A lone tryptophan, lying on a strand beside an otherwise mostly helical surface, is the landmark of this site on a GAF domain-containing protein. The helices next to it present a small hydrophobic patch among charged side chains.

The target sequence is: MAGEKGKVSYDDVMARLGKIIRSGSARKAITDFVCRELRKIPHYAWVGIYDVQGGELVLASWSGPSATQHTRIPLGQGICGAAVTERATVVVPDVAKDPRYLQCFLNTRSEIVVPIFRDGQPIAEIDIDAETEGAFGPTDQRFLESVAEELGVIL

The starting design, a 63-residue minibinder, is: NESFISEEVIEEMKEKILELIEEAEDYDEFRDSSFDLLEELFPDDEPIVFYIALGYKIWEELN

A model of the two together, with the target as the first chain:
Amino acid sequence: MAGEKGKVSYDDVMARLGKIIRSGSARKAITDFVCRELRKIPHYAWVGIYDVQGGELVLASWSGPSATQHTRIPLGQGICGAAVTERATVVVPDVAKDPRYLQCFLNTRSEIVVPIFRDGQPIAEIDIDAETEGAFGPTDQRFLESVAEELGVIL
Amino acid sequence: NESFISEEVIEEMKEKILELIEEAEDYDEFRDSSFDLLEELFPDDEPIVFYIALGYKIWEELN
Repeated sequence: MAGEKGKVSYDDVMARLGKIIRSGSARKAITDFVCRELRKIPHYAWVGIYDVQGGELVLASWSGPSATQHTRIPLGQGICGAAVTERATVVVPDVAKDPRYLQCFLNTRSEIVVPIFRDGQPIAEIDIDAETEGAFGPTDQRFLESVAEELGVIL
Repeated sequence: NESFISEEVIEEMKEKILELIEEAEDYDEFRDSSFDLLEELFPDDEPIVFYIALGYKIWEELN
């Protein structure tokens, strides 16, 4: 009962993502699809996937109302850089109170960044912005870490 | 299984993809228009990634 109107989406989304991630399709098509599908979760206001390349995070795919200006982020910068350095999910409940935050969008209030590992190395990451403070809880973290695990097998 | 999609449907979709590429200002607009079209045509998500991959390949060949 309790999960019906606020739940559903995670299990069903994960099932769809799993089938597509394992489809053998081109990397770009998969990352575009993942961003598009994740963006259907209401509080995920902007979704991006960045690849780790040569000391930078390079935007591979995104879904949202506007493009970001941060298509290349040095590994030492931003919440995205922090997730790679810490080798762990970073949840930022209030971007206005986090000095690491790089402003992408005026309406962003909270952010979650989930690294994607392959062979123990962070090779990419999922970056999601929300327009409310504290939008990302343990359920989001577990869900997105599961998505990242699936992507790490094929990216 | 992609081998069950008829060549006739694939060619029809290629024509639609080419129209979207012609209308789009950049890749991002093309990508979003492609998803909009495919989600309308295929309420089951299964063939969408195949056609997105096809669209990306055609985009690369033309740009």

All structures here are computer models, and every effect on binding is predicted from them rather than measured.

The binder docks with two helices. From helix 2, its Y27, D28 and R31 cover target K28, D32 and the tryptophan, W62. Its F35 lies against target D32, F33 and R36, while its D36 and E39 pair with nearby basic residues. From helix 3, its D45 forms a salt bridge with target R16, and its I48, V49, I52 and Y56 run across target I20, F33, A29 and K28. Each mutant is built on the best design so far, the baseline, and compared with it. Substitutions always refer to the binder.

L54I changes a helix 3 leucine that has no consistent contact with the target. The mutant scores below the baseline and is set aside. The isoleucine makes no consistent contact either, so the interface does not explain the loss. A β-branched side chain may simply sit less comfortably in this helix.

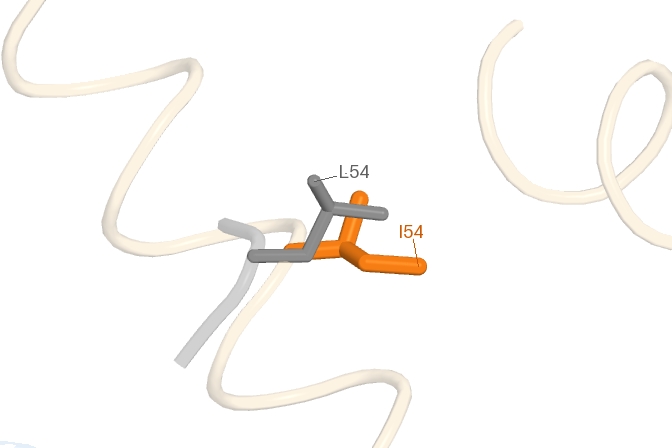
L54I, with the old side chain gray and the new one orange; target residues are blue in close-ups, but none is near enough to appear here. In every panel, a dashed line is a polar contact in that particular model; the text goes by what most predictions agree on, which may be fewer bonds.

R31I+F35L+E39D alters a stretch of helix 2. The arginine rests on target D32 and W62 and hydrogen-bonds to the W62 backbone, the phenylalanine contacts target D32, F33 and R36, and the glutamate pairs with target R36 and K40. The combination is predicted to be very harmful. No reliable docked arrangement emerges, perhaps because all three side chains lose reach, though their shares of the damage cannot be separated.

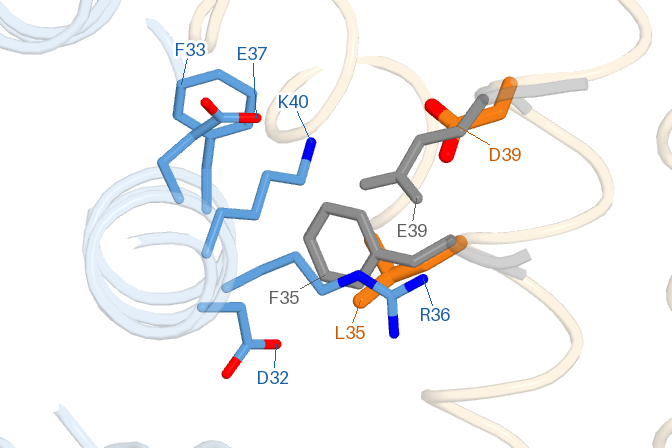
F35L and E39D, superimposed on the baseline pose, with target D32, F33, R36, E37 and K40.

F35D puts a small acid in place of the ring that lies against target D32, F33 and R36. It is predicted to destabilize the complex severely. The binder can no longer be placed with confidence. An aspartate might in principle pair with target R36, but it gives up a broad nonpolar surface and probably brings negative charge too close to target D32.

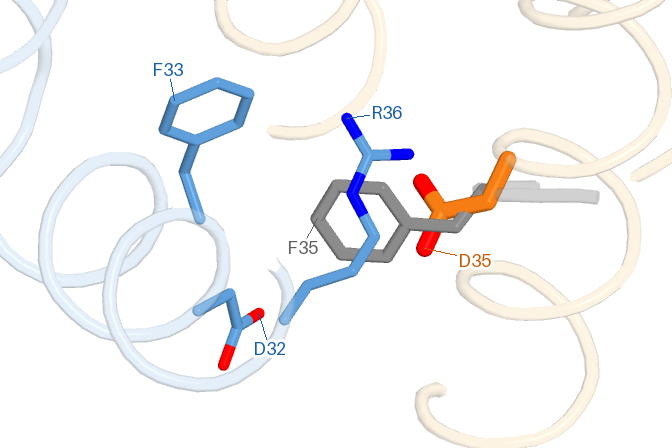
F35D beside target D32, F33 and R36.

F35Y adds only a hydroxyl to that same ring against target D32, F33 and R36. The mutant scores far below the baseline. The tyrosine still contacts target F33 and R36 and hydrogen-bonds to the F33 backbone, but leaves target D32. Binder R31 gains a salt bridge to target D32 while losing its packing against W62, and binder I52 reaches target F33. Making room for the hydroxyl seems to shift the interface, at a cost the new interactions do not repay.

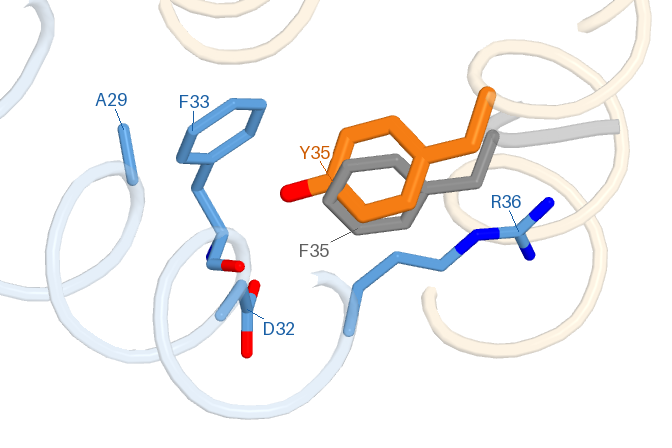
F35Y with target A29, D32, F33 and R36.

I52L swaps the helix 3 isoleucine resting on target A29 for its isomer. This is predicted to be helpful, and the mutant becomes the baseline. The leucine itself only grazes target A29, but contacts appear along the helix: binder D45 with target I20, binder E46 with target K19, and binder Y56 with target A29. Moving the branch point away from the backbone plausibly lets the whole helix settle better.

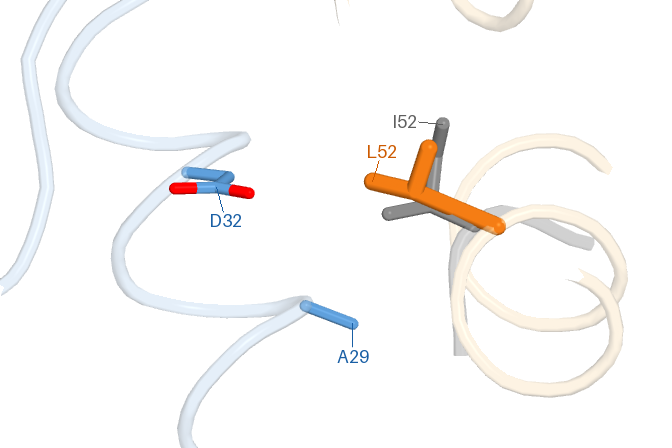
I52L near target A29 and D32.

F35L+V49I+A53K involves both contact helices. Besides the phenylalanine on target D32, F33 and R36, it replaces a valine seated on target I20 and F33 and an alanine that just brushes target A26 and A29. The mutant is far inferior by the score. Its placement is too uncertain to read contacts from. Loss of the ring and added bulk under helix 3 are both possible causes.

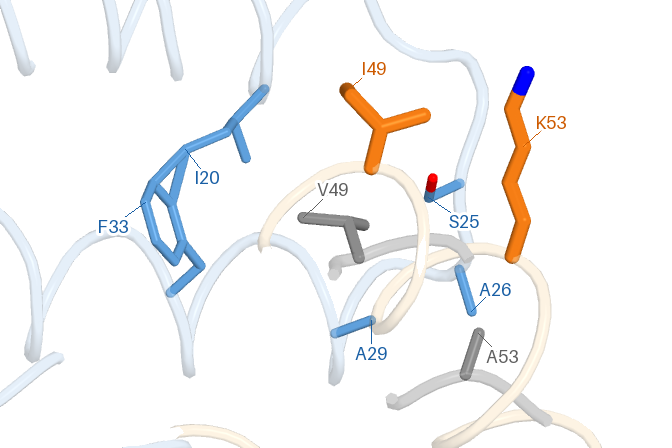
V49I and A53K with target I20, S25, A26, A29 and F33.

A53F exchanges the methyl group lightly touching target A26 and A29 for an aromatic ring. The substitution is predicted to be strongly harmful. No convincing binding mode remains. The alanine's light contact probably reflects a narrow gap, with too little room for a phenylalanine.

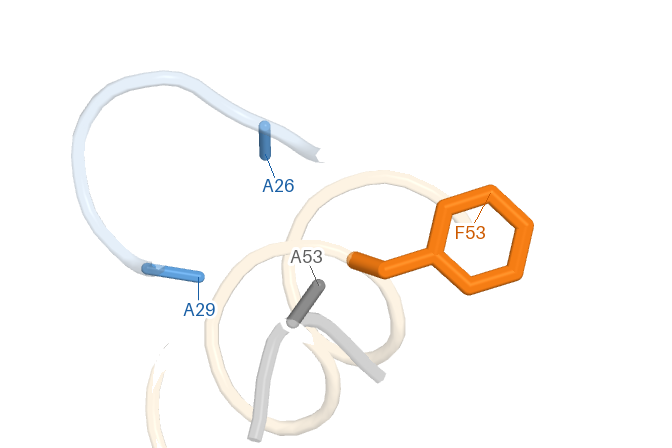
A53F, overlaid on the baseline pose, with target A26 and A29.

D28E+E46A+Y56K changes an aspartate lying against target W62, a glutamate salt-bridged to target K19, and a tyrosine that covers target K28, A29 and D32 and hydrogen-bonds to the last of these. The mutant scores far below the baseline, and its docking is unresolved. A lysine next to target K28 could be repelled, and alanine cannot keep the salt bridge, but no one substitution can be blamed.

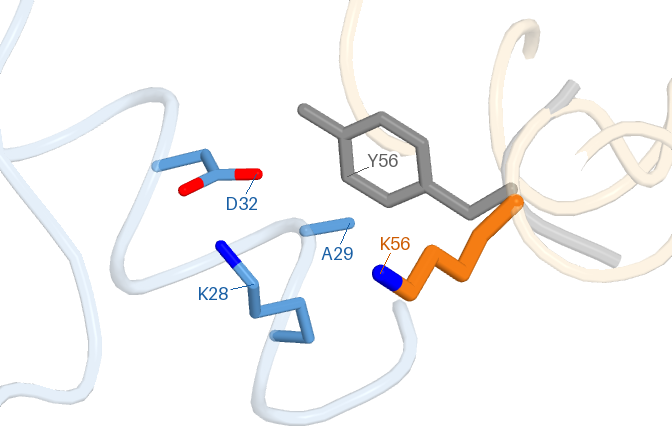
Y56K with target K28, A29 and D32.

D32E+F35S+L52K replaces the binder's own D32, which skims target R36, along with the phenylalanine on target D32, F33 and R36 and the leucine near target A29. Together they are predicted to destabilize the complex greatly. There is no trustworthy pose to inspect. Turning two hydrophobic side chains polar presumably strips much of the cover from the target's nonpolar patch.

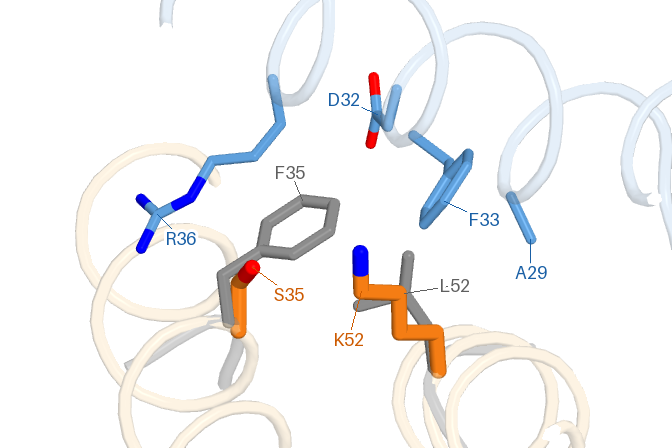
F35S and L52K, placed on the baseline pose, with target A29, D32, F33 and R36.

F35D comes up again, now with L52 in the binder, removing the ring from target D32, F33 and R36. It is once more predicted to be very harmful, and again the binder finds no definite position. The contacts gained along helix 3 apparently cannot make up for an acid at this spot.

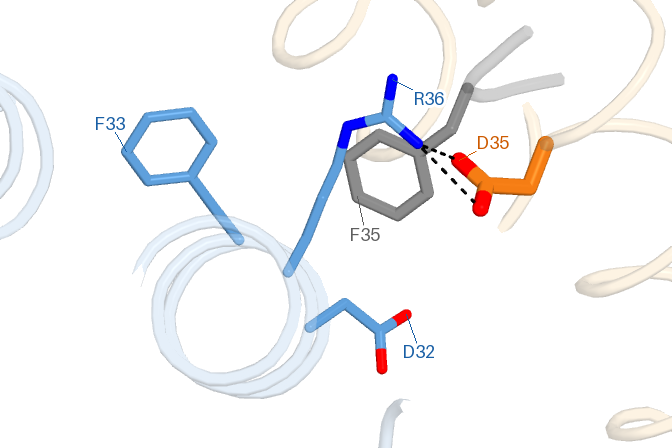
F35D with target D32, F33 and R36 alongside.

Y27N+R31D+F35Y changes three binder residues that meet target D32. The tyrosine hydrogen-bonds to it and leans on target K28, the arginine also contacts target W62, and the phenylalanine also contacts target F33 and R36. By the score, the mutant is greatly inferior. Its contacts cannot be assigned reliably. F35Y is already costly alone, and an aspartate at binder position 31 may add repulsion from target D32.

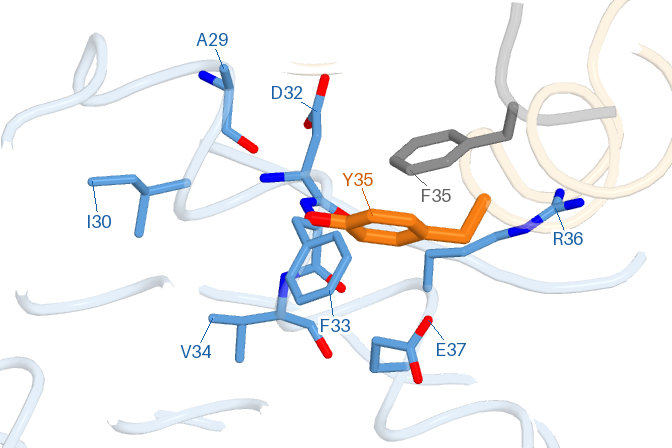
F35Y, superimposed on the baseline pose, with target residues including A29, D32, F33 and R36.

R31K+E39V+E46A keeps a positive charge where the arginine meets target D32 and W62, while removing the glutamates that pair with target R36 and K40 and with target K19. The mutant scores far below the baseline. The model offers no dependable arrangement of the two chains. Losing salt bridges on both helices is a reasonable explanation, although lysine may also be a poor stand-in for arginine's flat guanidinium group.

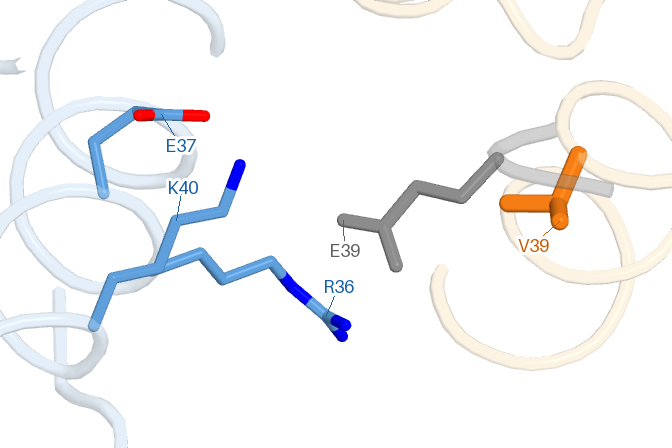
E39V with target R36, E37 and K40.

R31F, on its own, puts an aromatic ring where the arginine lies across target D32 and W62. It is predicted to destabilize the complex sharply, and the binding mode becomes uncertain. A phenyl ring could suit a tryptophan neighbour, but it offers neither charge nor hydrogen bonds to the adjacent acid, which may be why it falls short.

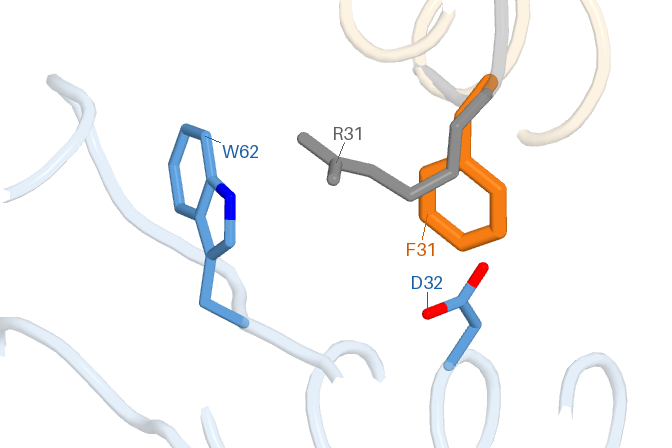
R31F, overlaid on the baseline pose, with target D32 and W62.

D36A+E39L+Y56L replaces both acids that pair with target R36, one of which also reaches target K40, and the tyrosine over target K28, A29 and D32. The set is predicted to be highly harmful. No well-defined complex results. Leaving the target's basic pair without its salt bridges is a likely cause, though the leucine at binder position 56 is not tested separately.

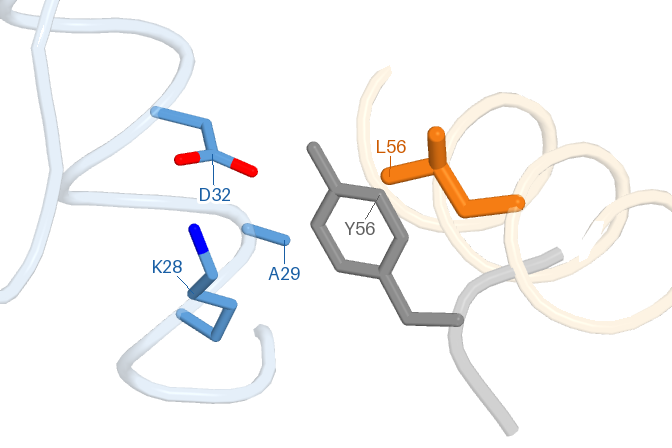
Y56L beside target K28, A29 and D32.

A53L gives the alanine at the edge of target A26 and A29 a larger aliphatic side chain. The mutant is far inferior to the baseline by the score. The leucine does nestle against target S25, A26 and A29, but the other end of helix 3 rearranges. Binder D45 trades its packing on target I20 and F33 for R16, binder E46 loses its packing against target K19, and binder I48 picks up target F33. As with phenylalanine, bulk here probably levers the helix out of its seat.

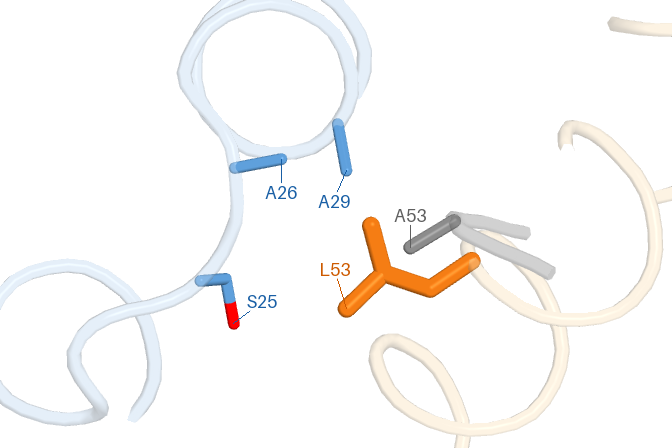
A53L with target S25, A26 and A29.

S33A removes the hydroxyl from a helix 2 serine that has no persistent contact with the target. It is predicted to stabilize the complex and joins I52L in the baseline. The alanine stays out of the interface too. Binder D28 gains a hydrogen bond to target W62, while binder E46 loses its hold on target K19 and binder Y56 slips off target A29. These mixed changes do not clearly explain the gain; alanine's strong preference for helices may steady helix 2.

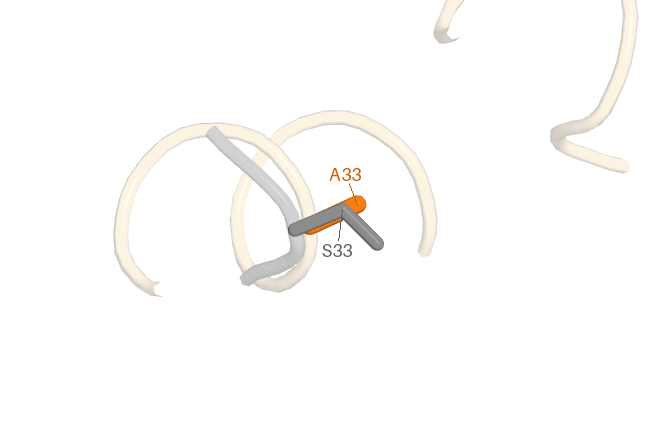
S33A, with no target residue near enough to be drawn.

R31I places a short, branched hydrophobe where the arginine contacts target D32 and W62. The mutant scores far below the baseline and cannot be docked with any certainty. This substitution, seen earlier only in combination, is therefore enough to do the damage alone. Together with R31F, it suggests that nonpolar surface cannot replace the arginine's reach and polar tip.

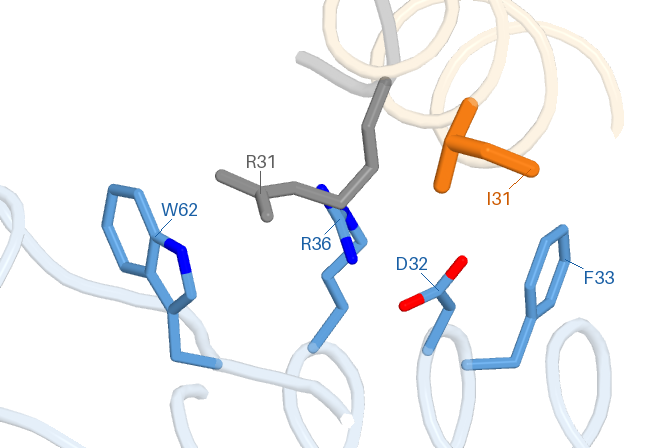
R31I with target D32, F33, R36 and W62.

S3D+Y56I+I58L changes a loop serine and a helix 3 isoleucine, neither in regular contact with the target, plus the tyrosine that now rests only on target K28. The combination is predicted to be helpful and is carried forward. Binder I56 contacts both target K28 and A29, binder L52 settles onto target A29, and binder E46 regains its salt bridge to target K19. Binder D3 and L58 stay out of the interface. A more compact residue at position 56 may let helix 3 lie closer, but the credit belongs to the three substitutions jointly.

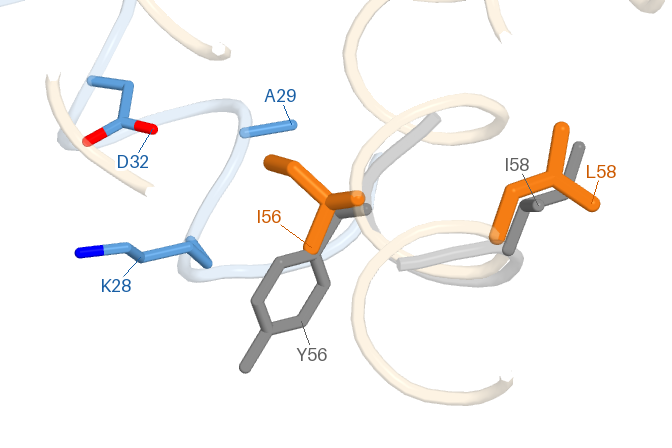
Y56I and I58L with target K28, A29 and D32.

That mutant is the best design overall. It carries S3D+S33A+I52L+Y56I+I58L, scores far above the starting design, and has a confidently predicted interface.

Its sequence is: NEDFISEEVIEEMKEKILELIEEAEDYDEFRDASFDLLEELFPDDEPIVFYLALGIKLWEELN

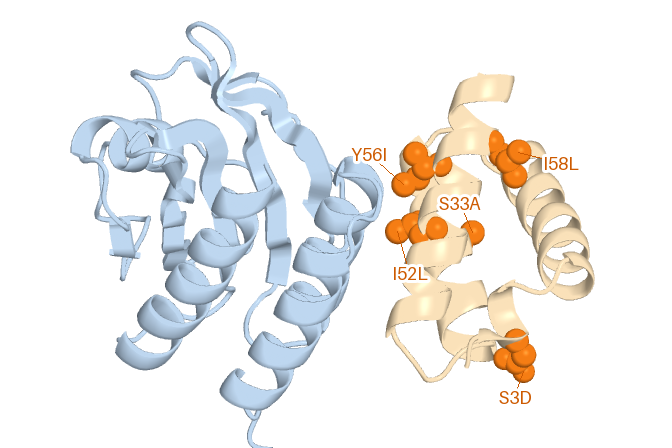
The whole final complex, with the target pale blue, the binder pale orange, and side chains that differ from the start as orange spheres.

The predictions favor a binder anchored through helix 2 by phenylalanine at position 35, against target D32, F33 and R36, and arginine at 31, across target D32 and W62. Single substitutions support both choices: aspartate or even tyrosine at 35, and phenylalanine or isoleucine at 31, are all predicted to weaken binding greatly. Beside these anchors, the best design keeps Y27 hydrogen-bonded to target D32 and D28 hydrogen-bonded to target W62.

On helix 3, the predictions favor modest aliphatic side chains over the target's nonpolar patch. The best design retains valine at 49 against target I20 and F33, has leucine in preference to isoleucine at 52 against target A29, and accommodates isoleucine at 56 against target K28 and A29. Position 53 is best left as alanine, and away from the interface, alanine at 33 and leucine at 54 are preferred over the alternatives tried.

Around this core, the favored design meets the target's basic residues with acids: binder D36 and E39 for target R36 and K40, binder D45 for target R16, and binder E46 for target K19. That evidence is softer, since D45 is never substituted and the others change only in combinations. What the predictions argue against most clearly is a polar group at binder position 35, a purely hydrophobic residue at 31, and extra bulk at 53.